Mutations in a nanobody modelled against S-ribosylhomocysteine lyase

A glutamine on one helix of S-ribosylhomocysteine lyase, from a Terrabacteria group organism, lies against three aromatic side chains of the starting nanobody. A lysine and an arginine sit on the same helix, with an acidic patch nearby. All structures here are predicted, and every binding outcome is computed from them rather than measured.

Target sequence: MKKEVTVESFELDHTIVKAPYIRLISEEVGPKGDIITNFDIRLIQPNENAMDTAGLHTIEHLLAKLIRQRIDGLIDCSPFGCRTGFHMIMWGKQDSEKIAQVIKSSLEEIAEGITWEDVPGTTIESCGNYKDHSLHSAKEWAKLILSQGISTDAFERKPI

Starting nanobody sequence: QVQLQESGGGLVQPGGSLRLSCSASGSIFRINTMGWYRQALGKQRELVANIRSRGGAFYIDSVKGRFTISRDNAKNMVYLQMNSLKPEDTAVYFCNADATLPGDPDREYFYWGQGTQVTVSS

Structure prediction before any mutation:
Amino acid sequence: MKKEVTVESFELDHTIVKAPYIRLISEEVGPKGDIITNFDIRLIQPNENAMDTAGLHTIEHLLAKLIRQRIDGLIDCSPFGCRTGFHMIMWGKQDSEKIAQVIKSSLEEIAEGITWEDVPGTTIESCGNYKDHSLHSAKEWAKLILSQGISTDAFERKPI
Amino acid sequence: QVQLQESGGGLVQPGGSLRLSCSASGSIFRINTMGWYRQALGKQRELVANIRSRGGAFYIDSVKGRFTISRDNAKNMVYLQMNSLKPEDTAVYFCNADATLPGDPDREYFYWGQGTQVTVSS
Repeated sequence: MKKEVTVESFELDHTIVKAPYIRLISEEVGPKGDIITNFDIRLIQPNENAMDTAGLHTIEHLLAKLIRQRIDGLIDCSPFGCRTGFHMIMWGKQDSEKIAQVIKSSLEEIAEGITWEDVPGTTIESCGNYKDHSLHSAKEWAKLILSQGISTDAFERKPI
Repeated sequence: QVQLQESGGGLVQPGGSLRLSCSASGSIFRINTMGWYRQALGKQRELVANIRSRGGAFYIDSVKGRFTISRDNAKNMVYLQMNSLKPEDTAVYFCNADATLPGDPDREYFYWGQGTQVTVSS
């Protein structure tokens, strides 16, 4: 068996983490010195629950806008296939505590401020599954996640 | 293109007040949400308050009860009344708007002003 190819999500022991949290996965240095920083934005406790597809999809669209309003350098923030969180990719070195504040502030706006008019990309032209959205579900998830607190550490709770 | 122009920043003592204004101009089909963000030295940009076209406002906890956001849709203006100012409110304040353009009314873009400095110091 070959052990030289590794996928970082497969190397995390999901049974010992305590969501919600922000986890720095890696800092990648490109051949010309550019830095790409990867984060595990884990919102739901793995193997215990998962976001419904409509709520997750609406959160995905909102985070794409809300994160960019708060910090420069976002490349992408895509949901995990298991629907427990997001992979967030950034240009440059990034401070995990700043990222946690950005995510917390974004979820606070989802919970209490966002209306349907604020959700980007909800037409058949702009979205691959435009009917699969729920702002109500997105708000209920945001409230629950915020009530649990977003930790800056994946293994020992340090909520902000 | 949409241009945002802020005004009203300055130096004020703790407990004082300032009123920020922002006008939107240019080629605009619709402005949805307008708001204020701030960035203190060495920190990330944070939302302060925003207001929907129909008047629904959202505030972060640290400014609730001290700051009031309002807008004039006819003039494409947004205002932030800042009372009981504290040193931690010191930052550059940026106006932001979600707007659509006449040629593509279903695609929203967000636009930023250049910022106005607010300094709260004795």

Numbering runs sequentially along each chain, not by an antibody scheme. The glutamine is target Gln69, met by binder Tyr37, Phe110 and Trp112. The acidic patch comprises target Glu109, Glu112, Glu117 and Asp118, facing CDR1 and CDR2. Each round is compared with the baseline, the best design so far, and all mutations are in the binder.

In the first round, the predicted effect of N50K on binding is unfavorable. In CDR2, Asn50 hydrogen-bonds to target Glu109, whereas Lys50 lies against it and forms a salt bridge. Binder Phe110 loses contact with target Arg68. The charges are complementary, so the contacts do not readily explain the decline.

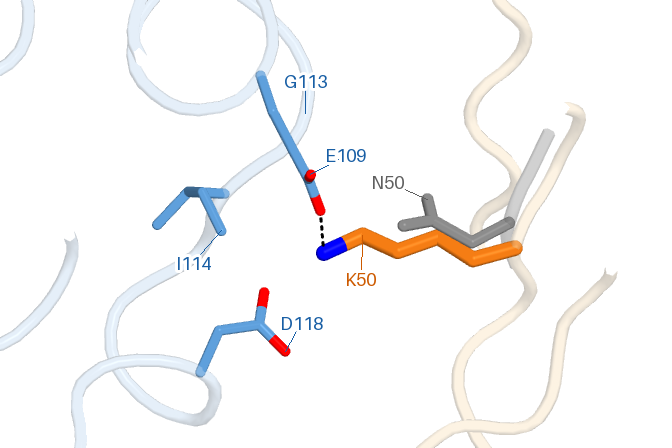
N50K near target Glu109, Gly113, Ile114 and Asp118, with the old side chain gray, the new one orange and target residues blue. Dashes in these pictures mark polar contacts in a single prediction; a bond that most other predictions lack is treated as absent in the text.

For N32F with N50Y, the model indicates greatly impaired binding. In the baseline, Asn32 of CDR1 hydrogen-bonds to the backbone of target Glu117, and Asn50 to Glu109. The variant cannot be placed reliably. Two large rings may fit this polar surface poorly, but their effects cannot be separated.

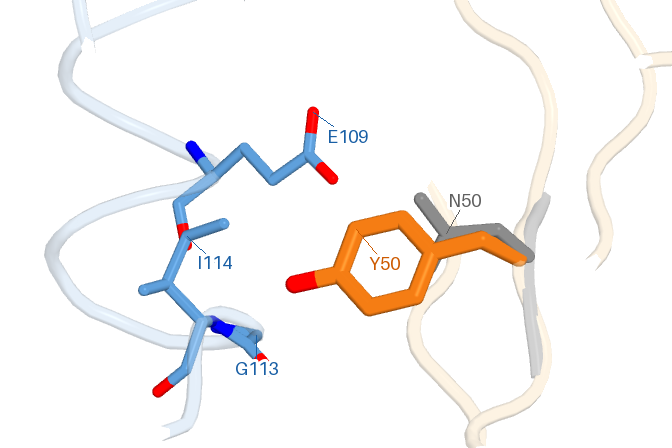
N50Y overlaid on the baseline pose, near target Glu109, Gly113 and Ile114.

In silico, T33H should lower affinity. Thr33 of CDR1 hydrogen-bonds to target Asp118, while His33 bonds to Gln69 instead. The pose shifts and binder Phe58 leaves target Gly113, suggesting that the ring needs more room than this position offers.

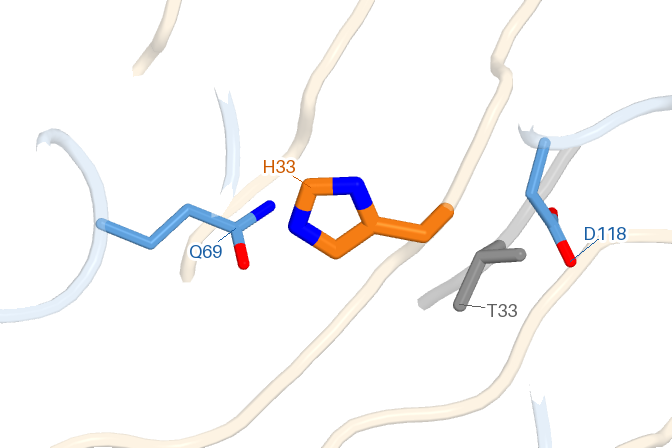
T33H with target Gln69 and Asp118.

The computed effect of R52H on binding is roughly neutral. Arg52 of CDR2 forms salt bridges with target Glu109 and Asp118 and hydrogen-bonds to the Gly113 backbone. His52 hydrogen-bonds to both acids and rests against them, Gly113 and Ile114. Close polar contact may compensate for the lost salt bridges. The baseline keeps Arg52.

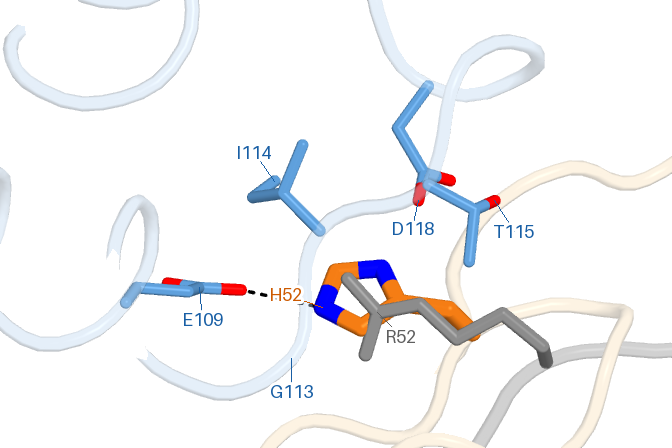
R52H among target Glu109, Gly113, Ile114, Thr115 and Asp118.

With T33I, modelled binding is impaired. Ile33 lacks the hydroxyl that bonds to target Asp118 and only grazes that residue, Lys65 and Gln69. Binder Phe58 loses target Gly113, and binder Phe110 loses target Lys65. A larger, nonpolar side chain seems ill suited to these polar neighbors.

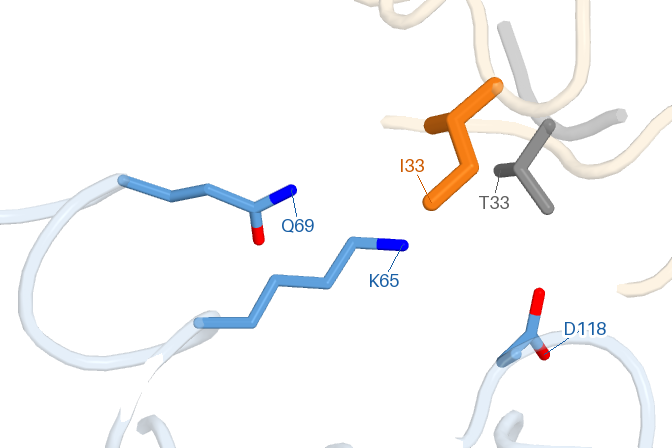
T33I with target Lys65, Gln69 and Asp118.

N32D with F58S is expected to lower affinity sharply. No dependable pose emerges. Asp32 would bring negative charge toward target Glu117, and Ser58 in CDR2 would remove the ring that covers target Glu108, Glu109, Glu112 and Gly113. Either could be responsible.

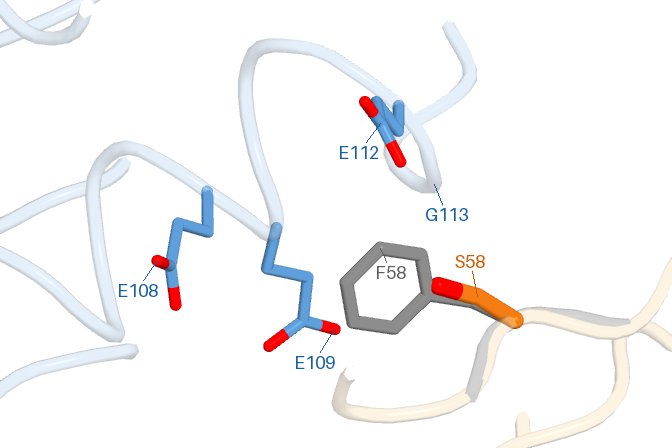
F58S overlaid on the baseline pose, near target Glu108, Glu109, Glu112 and Gly113.

The predicted effect of N32Y with R52F is strongly unfavorable. The model finds no convincing arrangement of the complex. Unlike arginine or histidine, Phe52 cannot hydrogen-bond to target Glu109 and Asp118, a plausible cost, although the bulk of Tyr32 near target Glu117 may also matter.

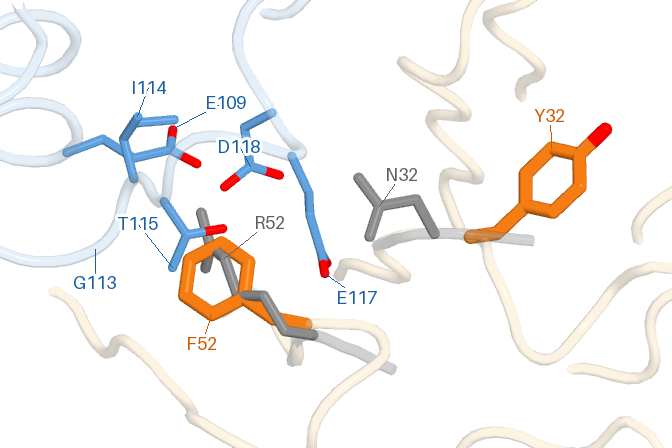
R52F and N32Y overlaid on the baseline pose, near target Glu109, Gly113, Glu117 and Asp118.

For R52L with F58H, the model gives severely impaired binding. The pose is again uncertain. Leu52 would leave the target's acids without a polar partner at this position, while His58 puts a smaller, more polar ring over target Glu112 and Gly113. Neither mutation is tested alone.

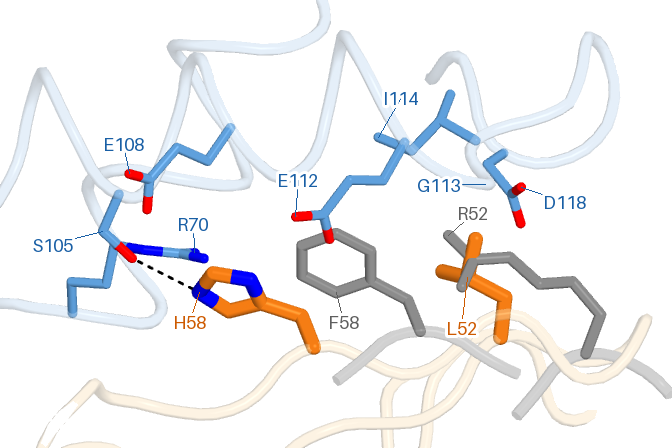
F58H and R52L with target Glu108, Glu112, Gly113, Ile114 and Asp118.

In silico, N32R should raise affinity. Arg32 keeps the hydrogen bond that Asn32 makes to the backbone of target Glu117, and binder Ser53 gains one to the same residue, although binder Phe110 loses target Arg68. Positive charge probably suits this acidic stretch even without a salt bridge. N32R enters the baseline.

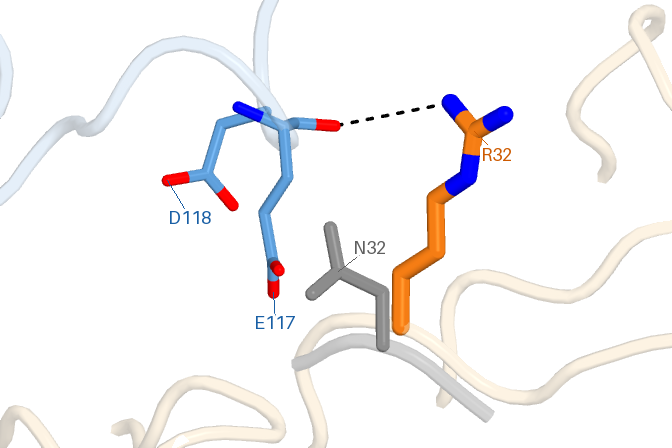
N32R beside target Glu117 and Asp118.

The computed effect of F110E on binding is highly unfavorable. Phe110 of CDR3 rests on target Lys65 and Gln69, whereas Glu110 only brushes Gln69 and forms no salt bridge with the lysine. Binder Trp112 and Arg45 also lose contacts with Gln69. This position appears to need nonpolar surface more than an opposite charge.

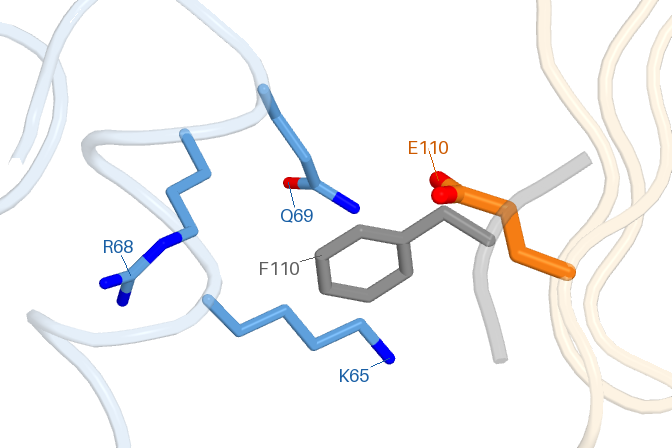
F110E with target Lys65, Arg68 and Gln69.

With F29L and R32N, the model points to impaired binding. Position 29 in CDR1 makes no lasting target contact with either side chain. Asn32 gives up the bond from Arg32 to the target Glu117 backbone, and the bond from binder Ser53 disappears too. This agrees with the earlier gain from arginine, though Leu29 may contribute.

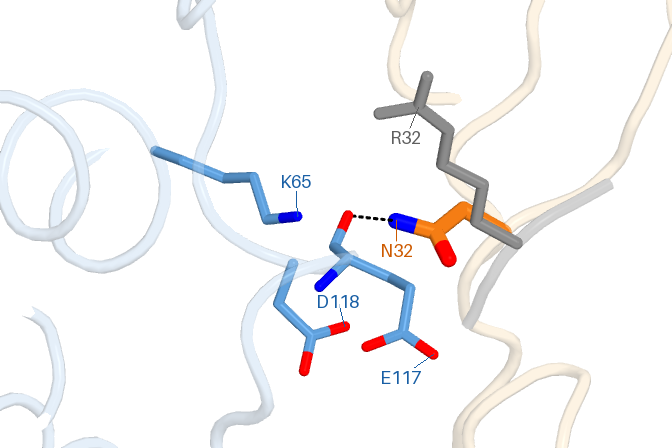
R32N with target Lys65, Glu117 and Asp118.

N50K with F110L is expected to raise affinity. Where Asn50 hydrogen-bonds to target Glu109, Lys50 now forms salt bridges with Glu109 and Asp118 and bonds to the Gly113 backbone, while binder Arg52 gives up its bridge to Glu109. Leu110 retains the contacts of Phe110 with target Lys65 and Gln69. In the framework, binder Gly42 and Arg45 gain backbone hydrogen bonds to target Lys98 and Arg70, respectively. Given the first round, the value of Lys50 may depend on its surroundings. Both mutations join the baseline.

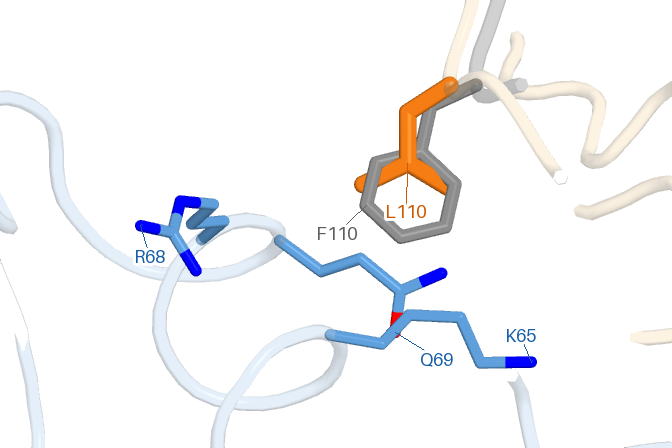
F110L with target Lys65, Arg68 and Gln69.

The predicted effect of T33Y with S53N is markedly unfavorable. Thr33 by now hardly reaches target Asp118, whereas Tyr33 lies against it and hydrogen-bonds to it. However, Asn53 loses the bond from Ser53 to target Glu117, the pose shifts, and binder Tyr37 and Gly42 lose hydrogen bonds to the target. Crowding at position 33 would fit the histidine and isoleucine results, but S53N may share responsibility.

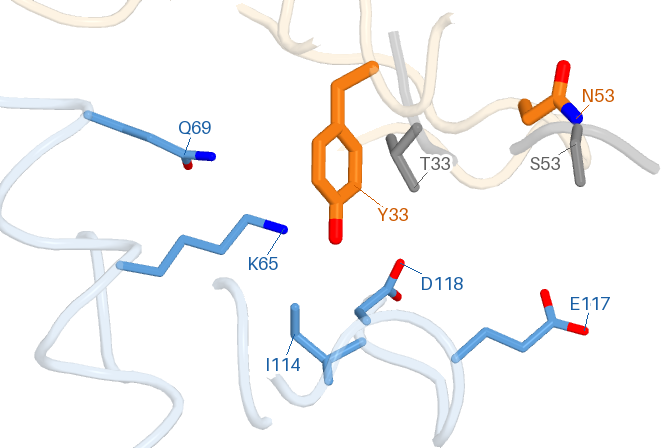
T33Y and S53N with target Lys65, Gln69, Ile114, Glu117 and Asp118.

For L110F, modelled binding is greatly impaired. Phe110 touches target Arg68 as well as the Lys65 and Gln69 that Leu110 contacts. Elsewhere, binder Arg52 loses its bond to target Thr115, and binder Glu108 leaves target Pro120. This reversal isolates leucine as the preferred residue with Arg32 and Lys50 present, perhaps because its smaller size lets the neighboring loops settle.

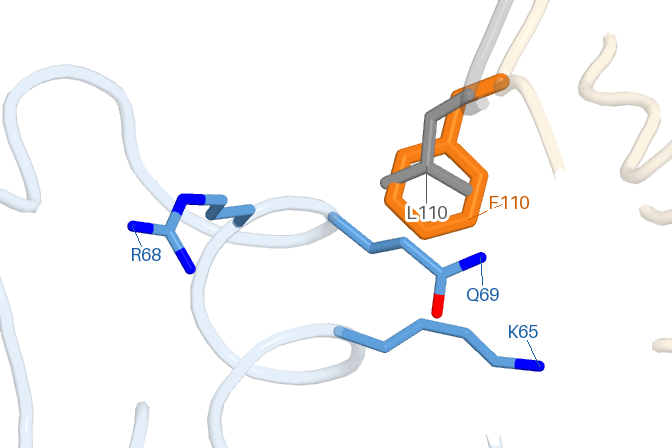
L110F with target Lys65, Arg68 and Gln69.

In silico, R54H with E108L should raise affinity. Neither Arg54 nor His54 in CDR2 holds a steady target contact. In CDR3, Glu108 touches target Pro120, while Leu108 meets both Pro120 and Lys65. The backbone of binder Pro102 gains hydrogen bonds to target Gly121, Thr122 and Ser126, and binder Asp106 no longer sits near the like charge of target Glu125, though binder Leu110 loses target Gln69. Leucine plausibly seats CDR3 against the proline ring and the lysine's hydrocarbon chain, but its effect is not separated from that of His54. Both are carried into the baseline.

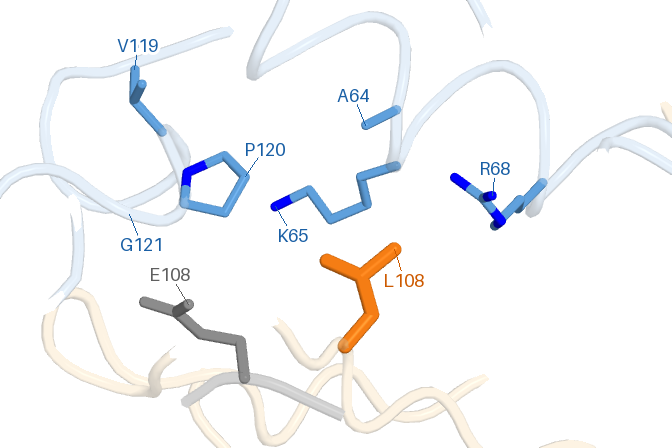
E108L among target Ala64, Lys65, Arg68, Val119, Pro120 and Gly121.

The computed effect of F58Y with L110K is strongly unfavorable. The variant has no trustworthy pose. Tyr58 adds a hydroxyl to the ring lying on target Glu112 and Gly113, and Lys110 puts positive charge where leucine meets target Lys65. Repulsion there is plausible but not isolated. The baseline stands.

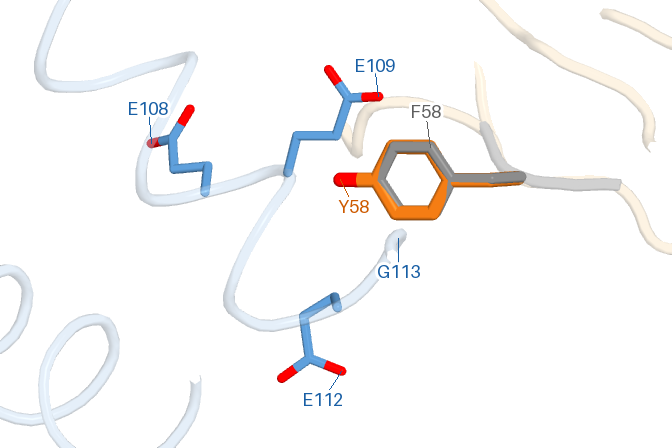
F58Y overlaid on the baseline pose, near target Glu108, Glu109, Glu112 and Gly113.

The best design overall carries N32R, N50K, R54H, E108L and F110L. Its modelled interface is confident, and it is predicted to bind far better than the starting nanobody.

Final nanobody sequence: QVQLQESGGGLVQPGGSLRLSCSASGSIFRIRTMGWYRQALGKQRELVAKIRSHGGAFYIDSVKGRFTISRDNAKNMVYLQMNSLKPEDTAVYFCNADATLPGDPDRLYLYWGQGTQVTVSS

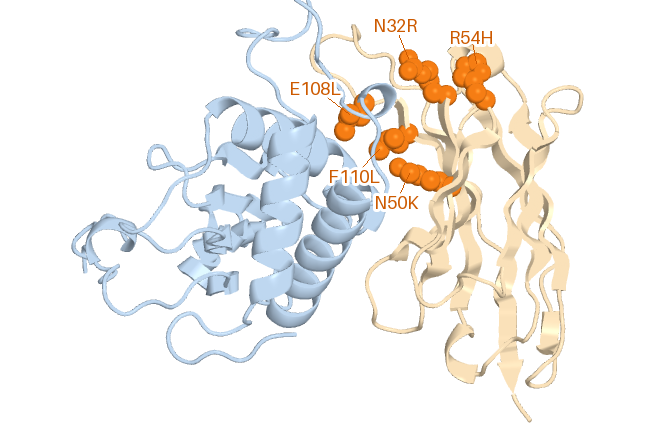
The final complex, with the target pale blue, the binder pale orange and side chains that differ from the start shown as orange spheres.

Against this target, the predictions favor positive, hydrogen-bonding side chains at the acidic patch. Binder Lys50 pairs with target Glu109, though it is favored only in combination with Leu110. Binder Arg52 pairs with target Asp118, and histidine serves about equally in the starting design. Arginine is preferred to asparagine at binder position 32, although it is not among the final contacts. On the nonpolar side, the predictions favor binder Leu110 against target Lys65, probably Leu108 against Lys65 and Pro120, and retention of Phe58 over Glu112 and Gly113.

Several unmutated binder residues also carry the modelled interface: Tyr37 and Trp112 on target Gln69, Arg45 and Asp98 in salt bridges with target Asp72 and Lys65, respectively, and the Pro102 backbone along the target's Gly121 loop. The predictions argue against side chains larger than threonine at binder position 33 and against charge at 110. Less certainly, since these were tried only in pairs, they disfavor aromatic rings at 32 and 50, an acid at 32, nonpolar residues at 52, and replacement of Ser53 or Phe58.